Engineer: The target is a RelE/ParE family toxin from a type II toxin-antitoxin system of Sphingomonadales. The site is a mostly helical surface beside a strand near the N-terminus, and the binder is a nanobody.

The target sequence is: MASVIWRQEALDELDAIIVYIKGFDPSAAVKTGGRLIALGQSLVDFPRRGRPMGDGLRELTSVPPYIIRYHVVDEAVHILSVRHGARLLD

The starting nanobody, numbered sequentially along its chain, is: EVQLVESGGGLVQPGGSLTLSCAASGFISSFLISAWYRQAPGKKRELVAFITSSGDTYYMDSVKGRFTISRDNAKNSVYLQMNSLRAEDTAVYYCAALSRKEQRFSWGQGTLVTVSS

Here is the predicted structure of the unmutated complex.
């Protein structure tokens, strides 16, 4: 089983996403927030399930429009970002 | 190091109520998310409710209106008030926290709730 570490930027982004959605649909905020959290934590059991993106990066895309980017180092998963797909180019 | 210890589980009749408590060893005000999960036998662990650092609360659909998550910063504890309990609520309930300091989920050992006539 892998350890899953949420980098500070990813934690900030997750919080911002929940707050953003709450502003127009609090029920959707819990659903989307919960799904993103569960998706990231699924990497405990399946650290390489995400789509390879080169340079050791992988993506989880099953909670659109949000994308989790991570990499795996020595049986540890580092969640690097949680962003709207349109913002990954910033 | 965050340590979480659940209590308050037990046997209760359908329609009954229980309050689960989760005592934390770190400051709960530093948690981005404090949450309750549950796992029924043979099923995967599922999110029940969470509360954010700002006090916003979120519930899975099947418990909304019946369960209330809360926290008490002075007692450094997170609670789950469970009302109108049903047989389907039978599970081991886990306290969980995602803290900025630890950068990972911390989990309690769980407390068993059995809803049975």
């Amino acid at each position: 089983m892998a350890s899953v570490i949420w980098r500070q930027e990813a934690l900030d982004e997750l919080d911002a996403i929940i707050v953003y959605i709450k502003g127009f649909d609090p029920s959707a905020a819990v659903k989307t927030g919960g799904r993103l959290i569960a998706l990231g934590q699924s990497l405990v059991d399946f650290p390489r399930r995400g789509r390879p993106m080169g340079d050791g990066l992988r993506e989880l895309t099953s909670v659109p429009p949000y994308i989790i980017r991570y990499h795996v180092v020595d049986e540890a998963v580092h969640i690097l970002s949680v962003r709207h797909g349109a913002r990954l180019l910033d | 190091e965050v340590q979480l210890v659940e209590s308050g589980g037990g046997l209760v009749q359908p329609g009954g109520s229980l309050t689960l408590s989760c005592a934390a060893s770190g400051f709960i005000s530093s948690f981005l998310i404090s949450a309750w999960y549950r796992q029924a036998p043979g099923k995967k662990r599922e999110l029940v409710a969470f509360i954010t650092s700002s006090g916003d609360t979120y519930y899975m659909d099947s418990v909304k209106g019946r369960f209330t998550i809360s926290r008490d910063n002075a007692k450094n504890s997170v609670y789950l008030q469970m009302n109108s309990l049903r047989a389907e609520d039978t599970a081991v309930y886990y306290c969980a926290a995602l803290s900025r300091k630890e950068q990972r989920f911390s989990w309690g050992q769980g407390t068993l709730v059995t809803v049975s006539s």

Analyst: All structures and outcomes here are model predictions, so experiments might show something different. Each trial is built on and compared with the template, meaning the best design so far.

Engineer: What does changing the binder's Gln103 to Thr, in CDR3, do?

Analyst: Predicted affinity falls sharply. Gln103 pairs backbone to backbone with target Trp6, also hydrogen bonds to that backbone through its side chain, and rests against target Gln8. The variant has no reliable placement; threonine is probably too short to replace the glutamine amide.

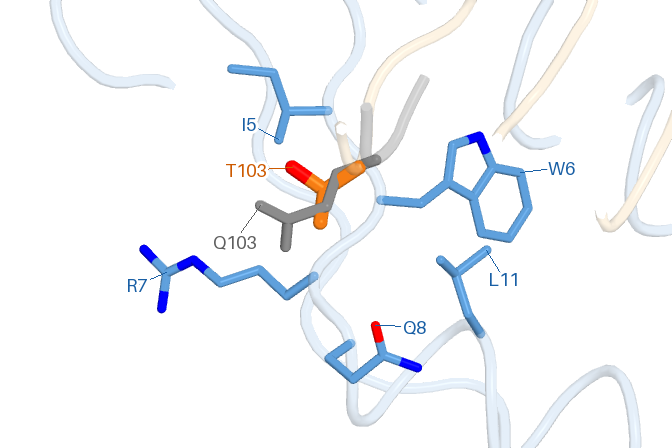
Gln103 to Thr is shown near target Trp6 and Gln8, with the old side chain gray, the new one orange and target residues blue. In every panel, a dashed line is a polar contact in that particular model; the discussion ignores those that don't recur across predictions.

Engineer: What about Ile33 to Val in CDR1 with Ser99 to Lys in CDR3?

Analyst: The pair is inferior by the score. Valine still meets target Ile37, while lysine loses serine's faint touch on target Leu11. The binder shifts, gaining contact with target Asp45 but giving up some packing against Trp6, Asp15 and Val30. Either substitution could be responsible.

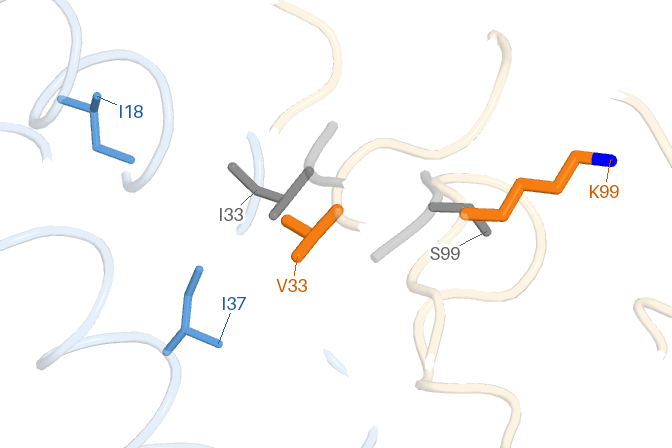
Ile33 to Val and Ser99 to Lys are shown with target Ile18 and Ile37.

Engineer: And Leu98 to Tyr, in CDR3?

Analyst: That design is far less likely to bind, by the model. Leu98 lies against target Trp6 and Leu11, and with tyrosine no dependable complex emerges. A larger ring with a polar tip may not fit this hydrophobic spot.

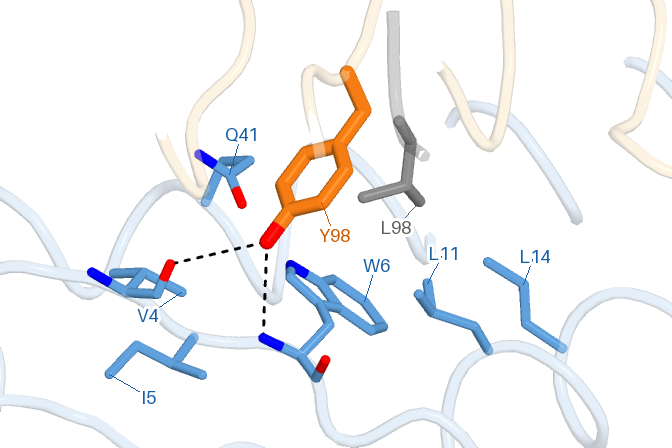
Leu98 to Tyr is shown with target Trp6, Leu11, Leu14 and Gln41.

Engineer: How do Leu98 to Val and Arg100 to Pro, both in CDR3, fare?

Analyst: Predicted affinity drops steeply, and the binder's position becomes uncertain. Arg100 forms salt bridges with target Asp12 and Asp15, touches Leu11 and makes a backbone hydrogen bond to Gln8. Proline lacks both the charge and a backbone NH, while valine shortens the side chain at 98. Their effects cannot be separated.

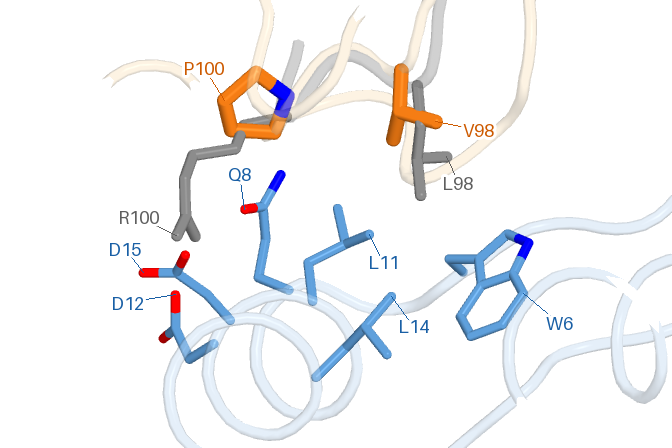
Leu98 to Val and Arg100 to Pro are overlaid on the earlier design's pose, with target Trp6, Gln8, Asp12 and Asp15.

Engineer: What happens with Thr57 to Ile, in CDR2?

Analyst: Predicted affinity rises, and this becomes the template. Threonine has no lasting contact with the target, whereas isoleucine just grazes target Val30. A nonpolar side chain may suit that neighbor, though so light a touch hardly explains the gain.

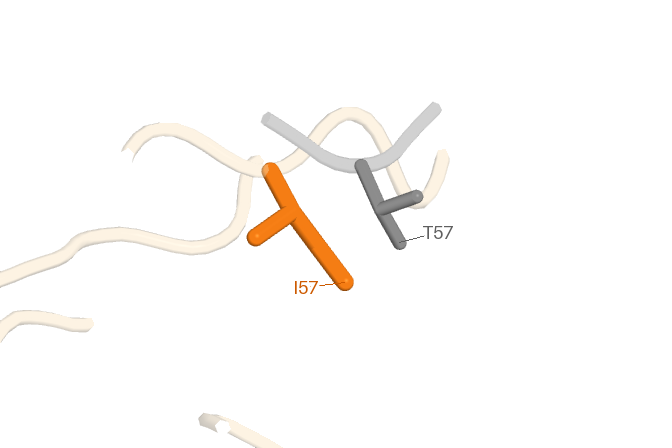
Thr57 to Ile is shown, with no target residue close enough to draw.

Engineer: What about Gln103 to Trp, in CDR3?

Analyst: It is far inferior by the score, with no convincing docking. The bulky indole probably cannot reproduce glutamine's hydrogen bonding along the target strand at Trp6.

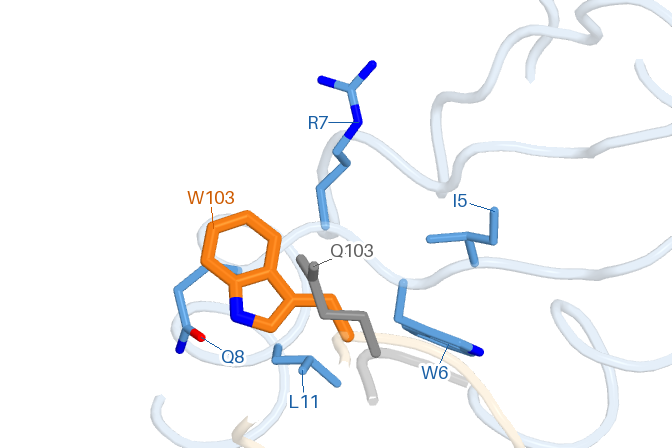
Gln103 to Trp is shown with target Ile5, Trp6, Arg7 and Gln8.

Engineer: And Asp56 to Trp, in CDR2?

Analyst: Binding becomes much less likely, by the model. Asp56 sits against target Lys22 and Val30 and forms a salt bridge with the lysine. The variant cannot be placed reliably, plausibly because tryptophan removes the charge pairing and adds bulk.

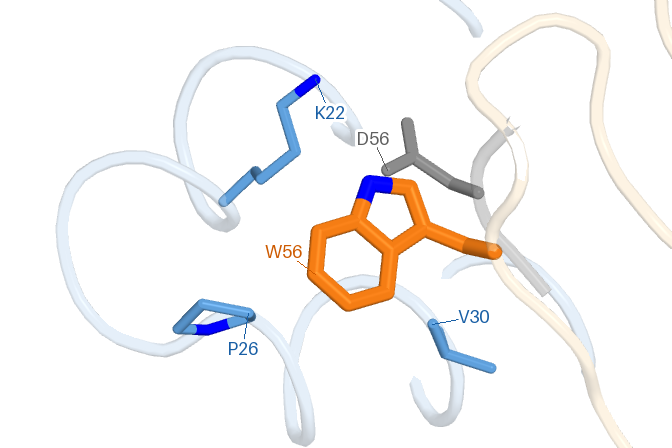
Asp56 to Trp is shown with target Lys22, Pro26 and Val30.

Engineer: How does Leu32 to Arg, in CDR1, fare?

Analyst: Predicted affinity falls a long way, leaving no trustworthy bound structure. Leu32 contacts target Leu11 and Asp15. Although aspartate might seem to invite a positive partner, the result suggests that this position serves nonpolar packing.

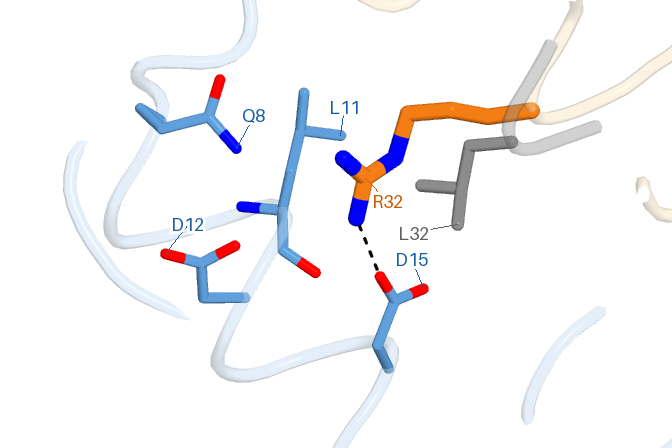
Leu32 to Arg is shown with target Leu11, Asp12 and Asp15.

Engineer: What about Ile33 to Met in CDR1 with Gln103 to Phe in CDR3?

Analyst: Together they are far inferior by the score, and the interface is unresolved. Methionine replaces the branched side chain against target Ile37, and phenylalanine has no amide to offer target Trp6. The earlier trials make position 103 a suspect, but this one does not isolate it.

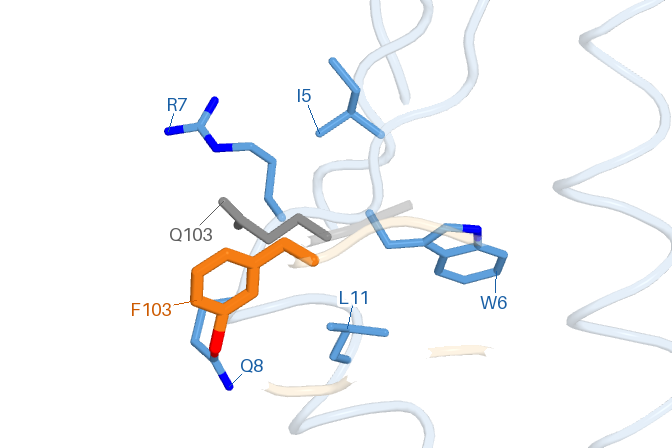
Gln103 to Phe is shown with target Ile5, Trp6, Arg7 and Gln8.

Engineer: What does Leu98 to Ile do in CDR3?

Analyst: Predicted affinity falls. Isoleucine still reaches target Trp6 and Leu11, but binder Arg100 loses its hydrogen bond to target Gln8 and its contact with Leu11, and binder Gln103 loses its side-chain bond to Trp6. Branching nearer the backbone may nudge the loop out of position.

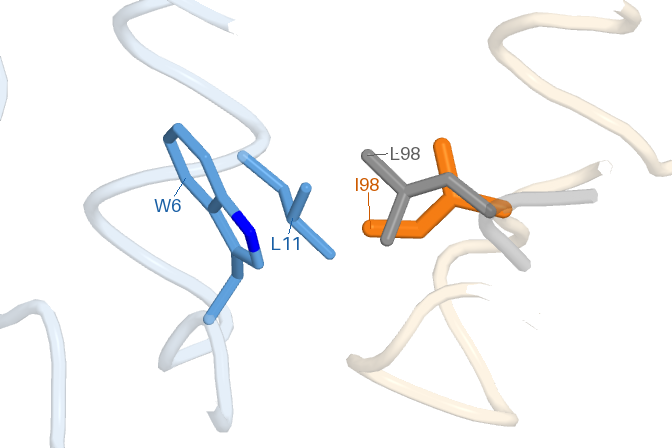
Leu98 to Ile is shown with target Trp6 and Leu11.

Engineer: And Ser54 to Gly, in CDR2?

Analyst: Predicted affinity is about level, so the template keeps serine. Ser54 only brushes target Lys22, and glycine makes no consistent contact, which suggests that this touch matters little.

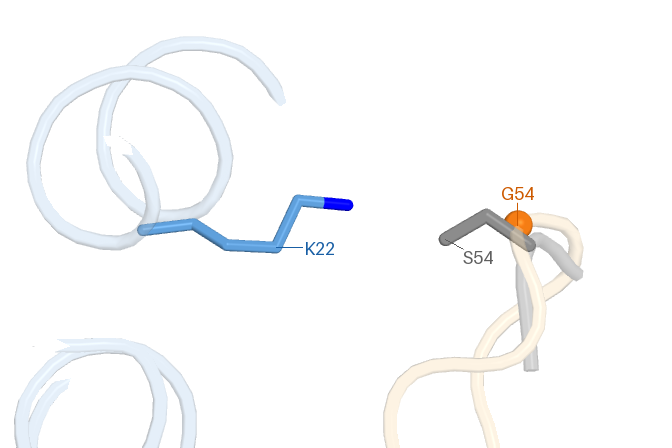
Ser54 to Gly is shown with target Lys22.

Engineer: What happens with Arg100 to Ile, in CDR3?

Analyst: By the model, the variant is much less likely to bind, and it finds no settled position. Isoleucine could in principle lean on target Leu11, but it cannot replace arginine's salt bridges to Asp12 and Asp15, which is the likely cost.

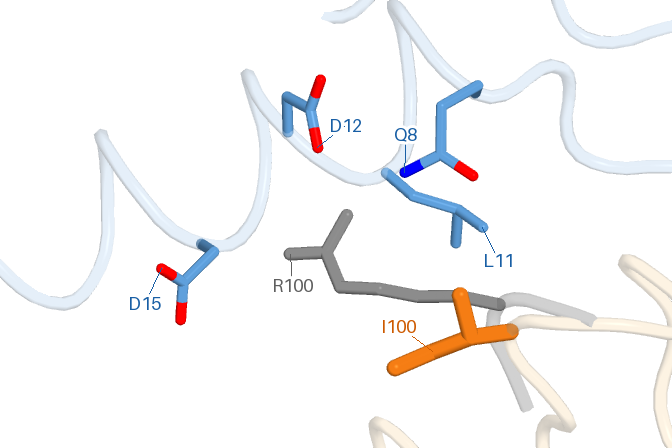
Arg100 to Ile is shown with target Gln8, Leu11, Asp12 and Asp15.

Engineer: How about Leu98 to Ser with Arg100 to Glu, in the same loop?

Analyst: The combination is far inferior by the score, with no credible complex. Serine offers little hydrophobic surface to target Trp6 and Leu11, and glutamate would face like charges at target Asp12 and Asp15. Both could contribute.

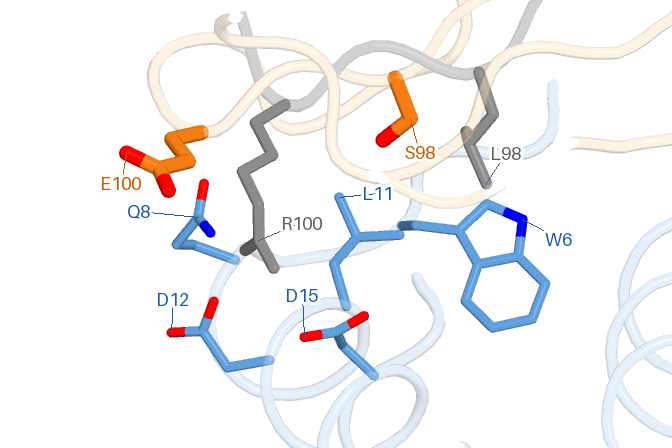
Leu98 to Ser and Arg100 to Glu are shown with target Trp6, Leu11, Asp12 and Asp15.

Engineer: And Arg100 to Ser with Arg104 to Ser, also in CDR3?

Analyst: Predicted affinity falls heavily, and the docking is uncertain. In the template, Arg104 lies against target Ile5 while Arg100 pairs with the target aspartates. Short, neutral serines probably do neither job, though the share due to position 104 is unknown.

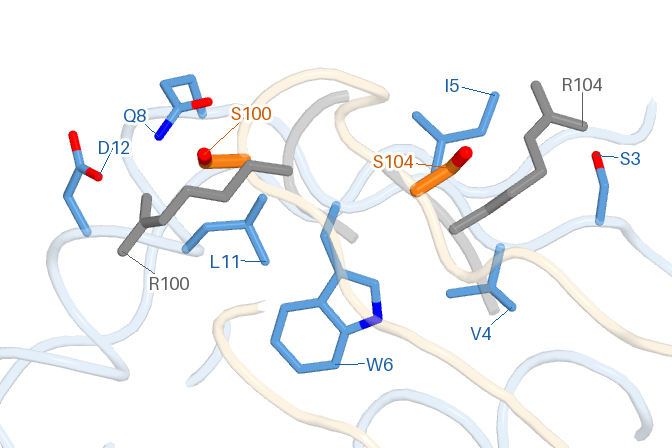
Arg100 to Ser and Arg104 to Ser are shown with target Ile5, Trp6, Gln8 and Asp12.

Engineer: What does Arg100 to Lys do?

Analyst: The design is less likely to bind, by the model. Lysine keeps the contact with target Leu11 and the salt bridge to Asp12, but loses the bridge to Asp15 and the backbone bond to Gln8. Binder Gln103 also slips off Gln8. Positive charge seems to preserve part of the interaction, while arginine's broad guanidinium may span the aspartates better.

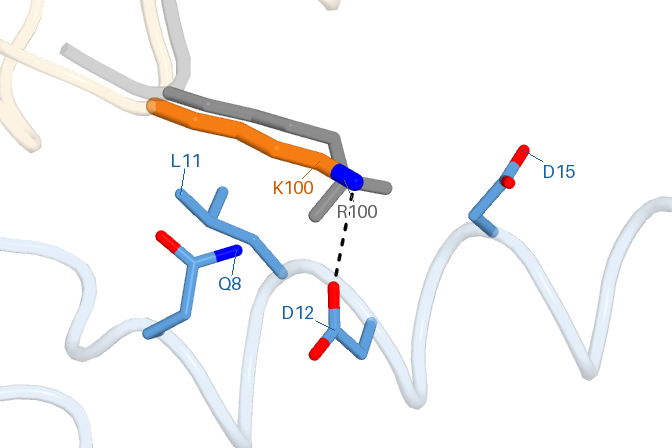
Arg100 to Lys is shown with target Gln8, Leu11, Asp12 and Asp15.

Engineer: How does Leu32 to Phe, in CDR1, fare?

Analyst: It is superior by the score and joins Ile57 in the template. Phenylalanine keeps leucine's contacts with target Leu11 and Asp15 and also reaches Leu14. Binder Arg100 loses its salt bridge to Asp15 here, so the wider hydrophobic contact may outweigh that loss.

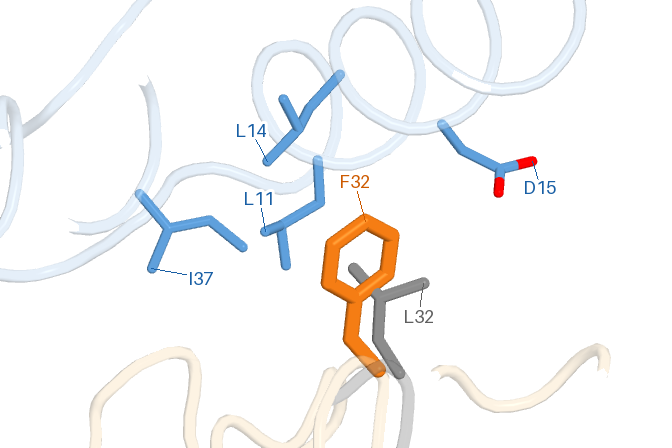
Leu32 to Phe is shown with target Leu11, Leu14, Asp15 and Ile37.

Engineer: What about Phe31 to Ile in CDR1 with Thr52 to Ser in CDR2?

Analyst: Predicted affinity rises, and both substitutions enter the template. Neither position holds a steady contact before or after. Elsewhere, binder Leu47, Phe50 and Tyr58 gain contacts with target Ala38, Ile37 and Gly34 respectively, while binder Phe32 leaves target Leu11 and Phe50 leaves target Val30. The effect may be an indirect reseating, and neither substitution can take the credit alone.

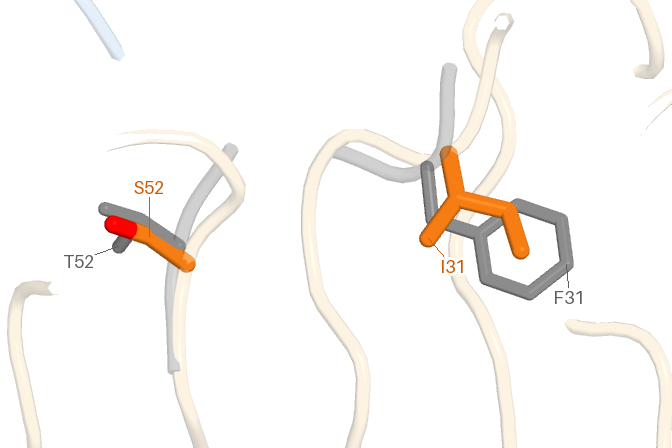
Phe31 to Ile and Thr52 to Ser are shown, with no target residue close enough to draw.

Engineer: What does Gln103 to Trp do in this template's CDR3?

Analyst: It makes binding far less likely, by the model, and again yields no reliable placement. The changes in the other loops apparently do not compensate for disturbing glutamine's hydrogen bonds to target Trp6 and its contact with Gln8.

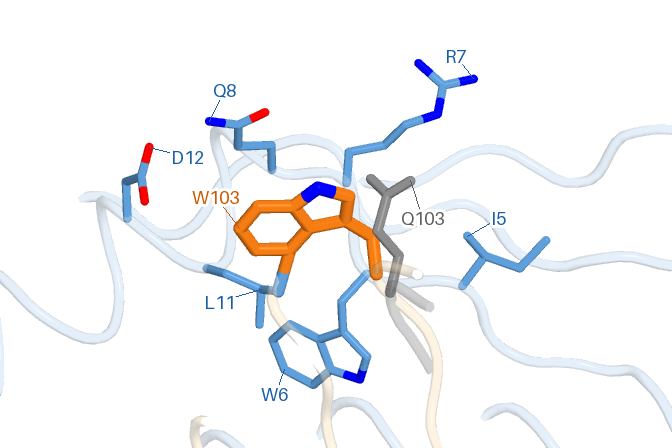
Gln103 to Trp is shown with target Trp6, Gln8, Leu11 and Asp12.

Engineer: Which design is best overall?

Analyst: The one carrying Phe31 to Ile, Leu32 to Phe, Thr52 to Ser and Thr57 to Ile. It is far superior to the start by the score, and its interface is confidently predicted, with binder Arg100 again bridging both target aspartates.

Its sequence is: EVQLVESGGGLVQPGGSLTLSCAASGFISSIFISAWYRQAPGKKRELVAFISSSGDIYYMDSVKGRFTISRDNAKNSVYLQMNSLRAEDTAVYYCAALSRKEQRFSWGQGTLVTVSS

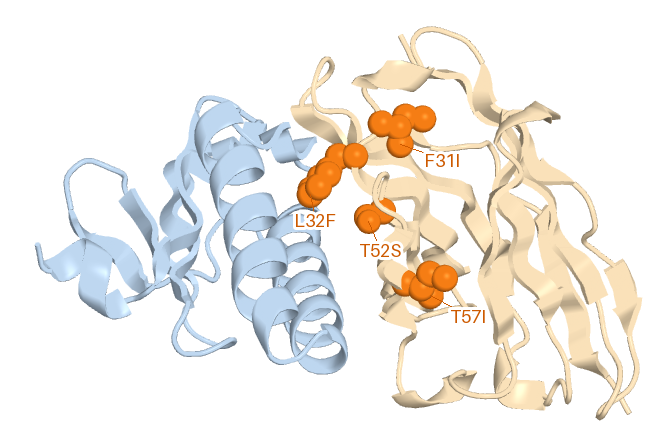
The whole final complex is shown with the target pale blue, the binder pale orange and side chains that differ from the start as orange spheres.

Engineer: So what does this target want from a binder?

Analyst: In CDR3, the predictions favor leucine at 98 against target Trp6 and Leu11, arginine at 100 facing target Asp12 and Asp15, and glutamine at 103 hydrogen bonding to the target strand at Trp6. They also favor a large nonpolar side chain at binder position 32, phenylalanine over leucine, and aspartate at 56 beside target Lys22, although only tryptophan is compared there.

Binder Ile33, Leu47, Phe50, Tyr58 and Phe105 lay hydrophobic and aromatic side chains along the target helix from Val30 to Gln41, and framework Lys44 meets target Asp45 and Phe46. None of these is varied alone, so their individual importance is unknown. Positions with little direct contact can also offer predicted gains.

The predictions argue against arginine at 32, tryptophan at 56, tyrosine at 98, losing the positive charge at 100, and threonine or aromatic rings at 103. Even conservative substitutions, isoleucine at 98 or lysine at 100, lower predicted affinity, which suggests that this part of the target selects for side-chain shape as well as chemistry.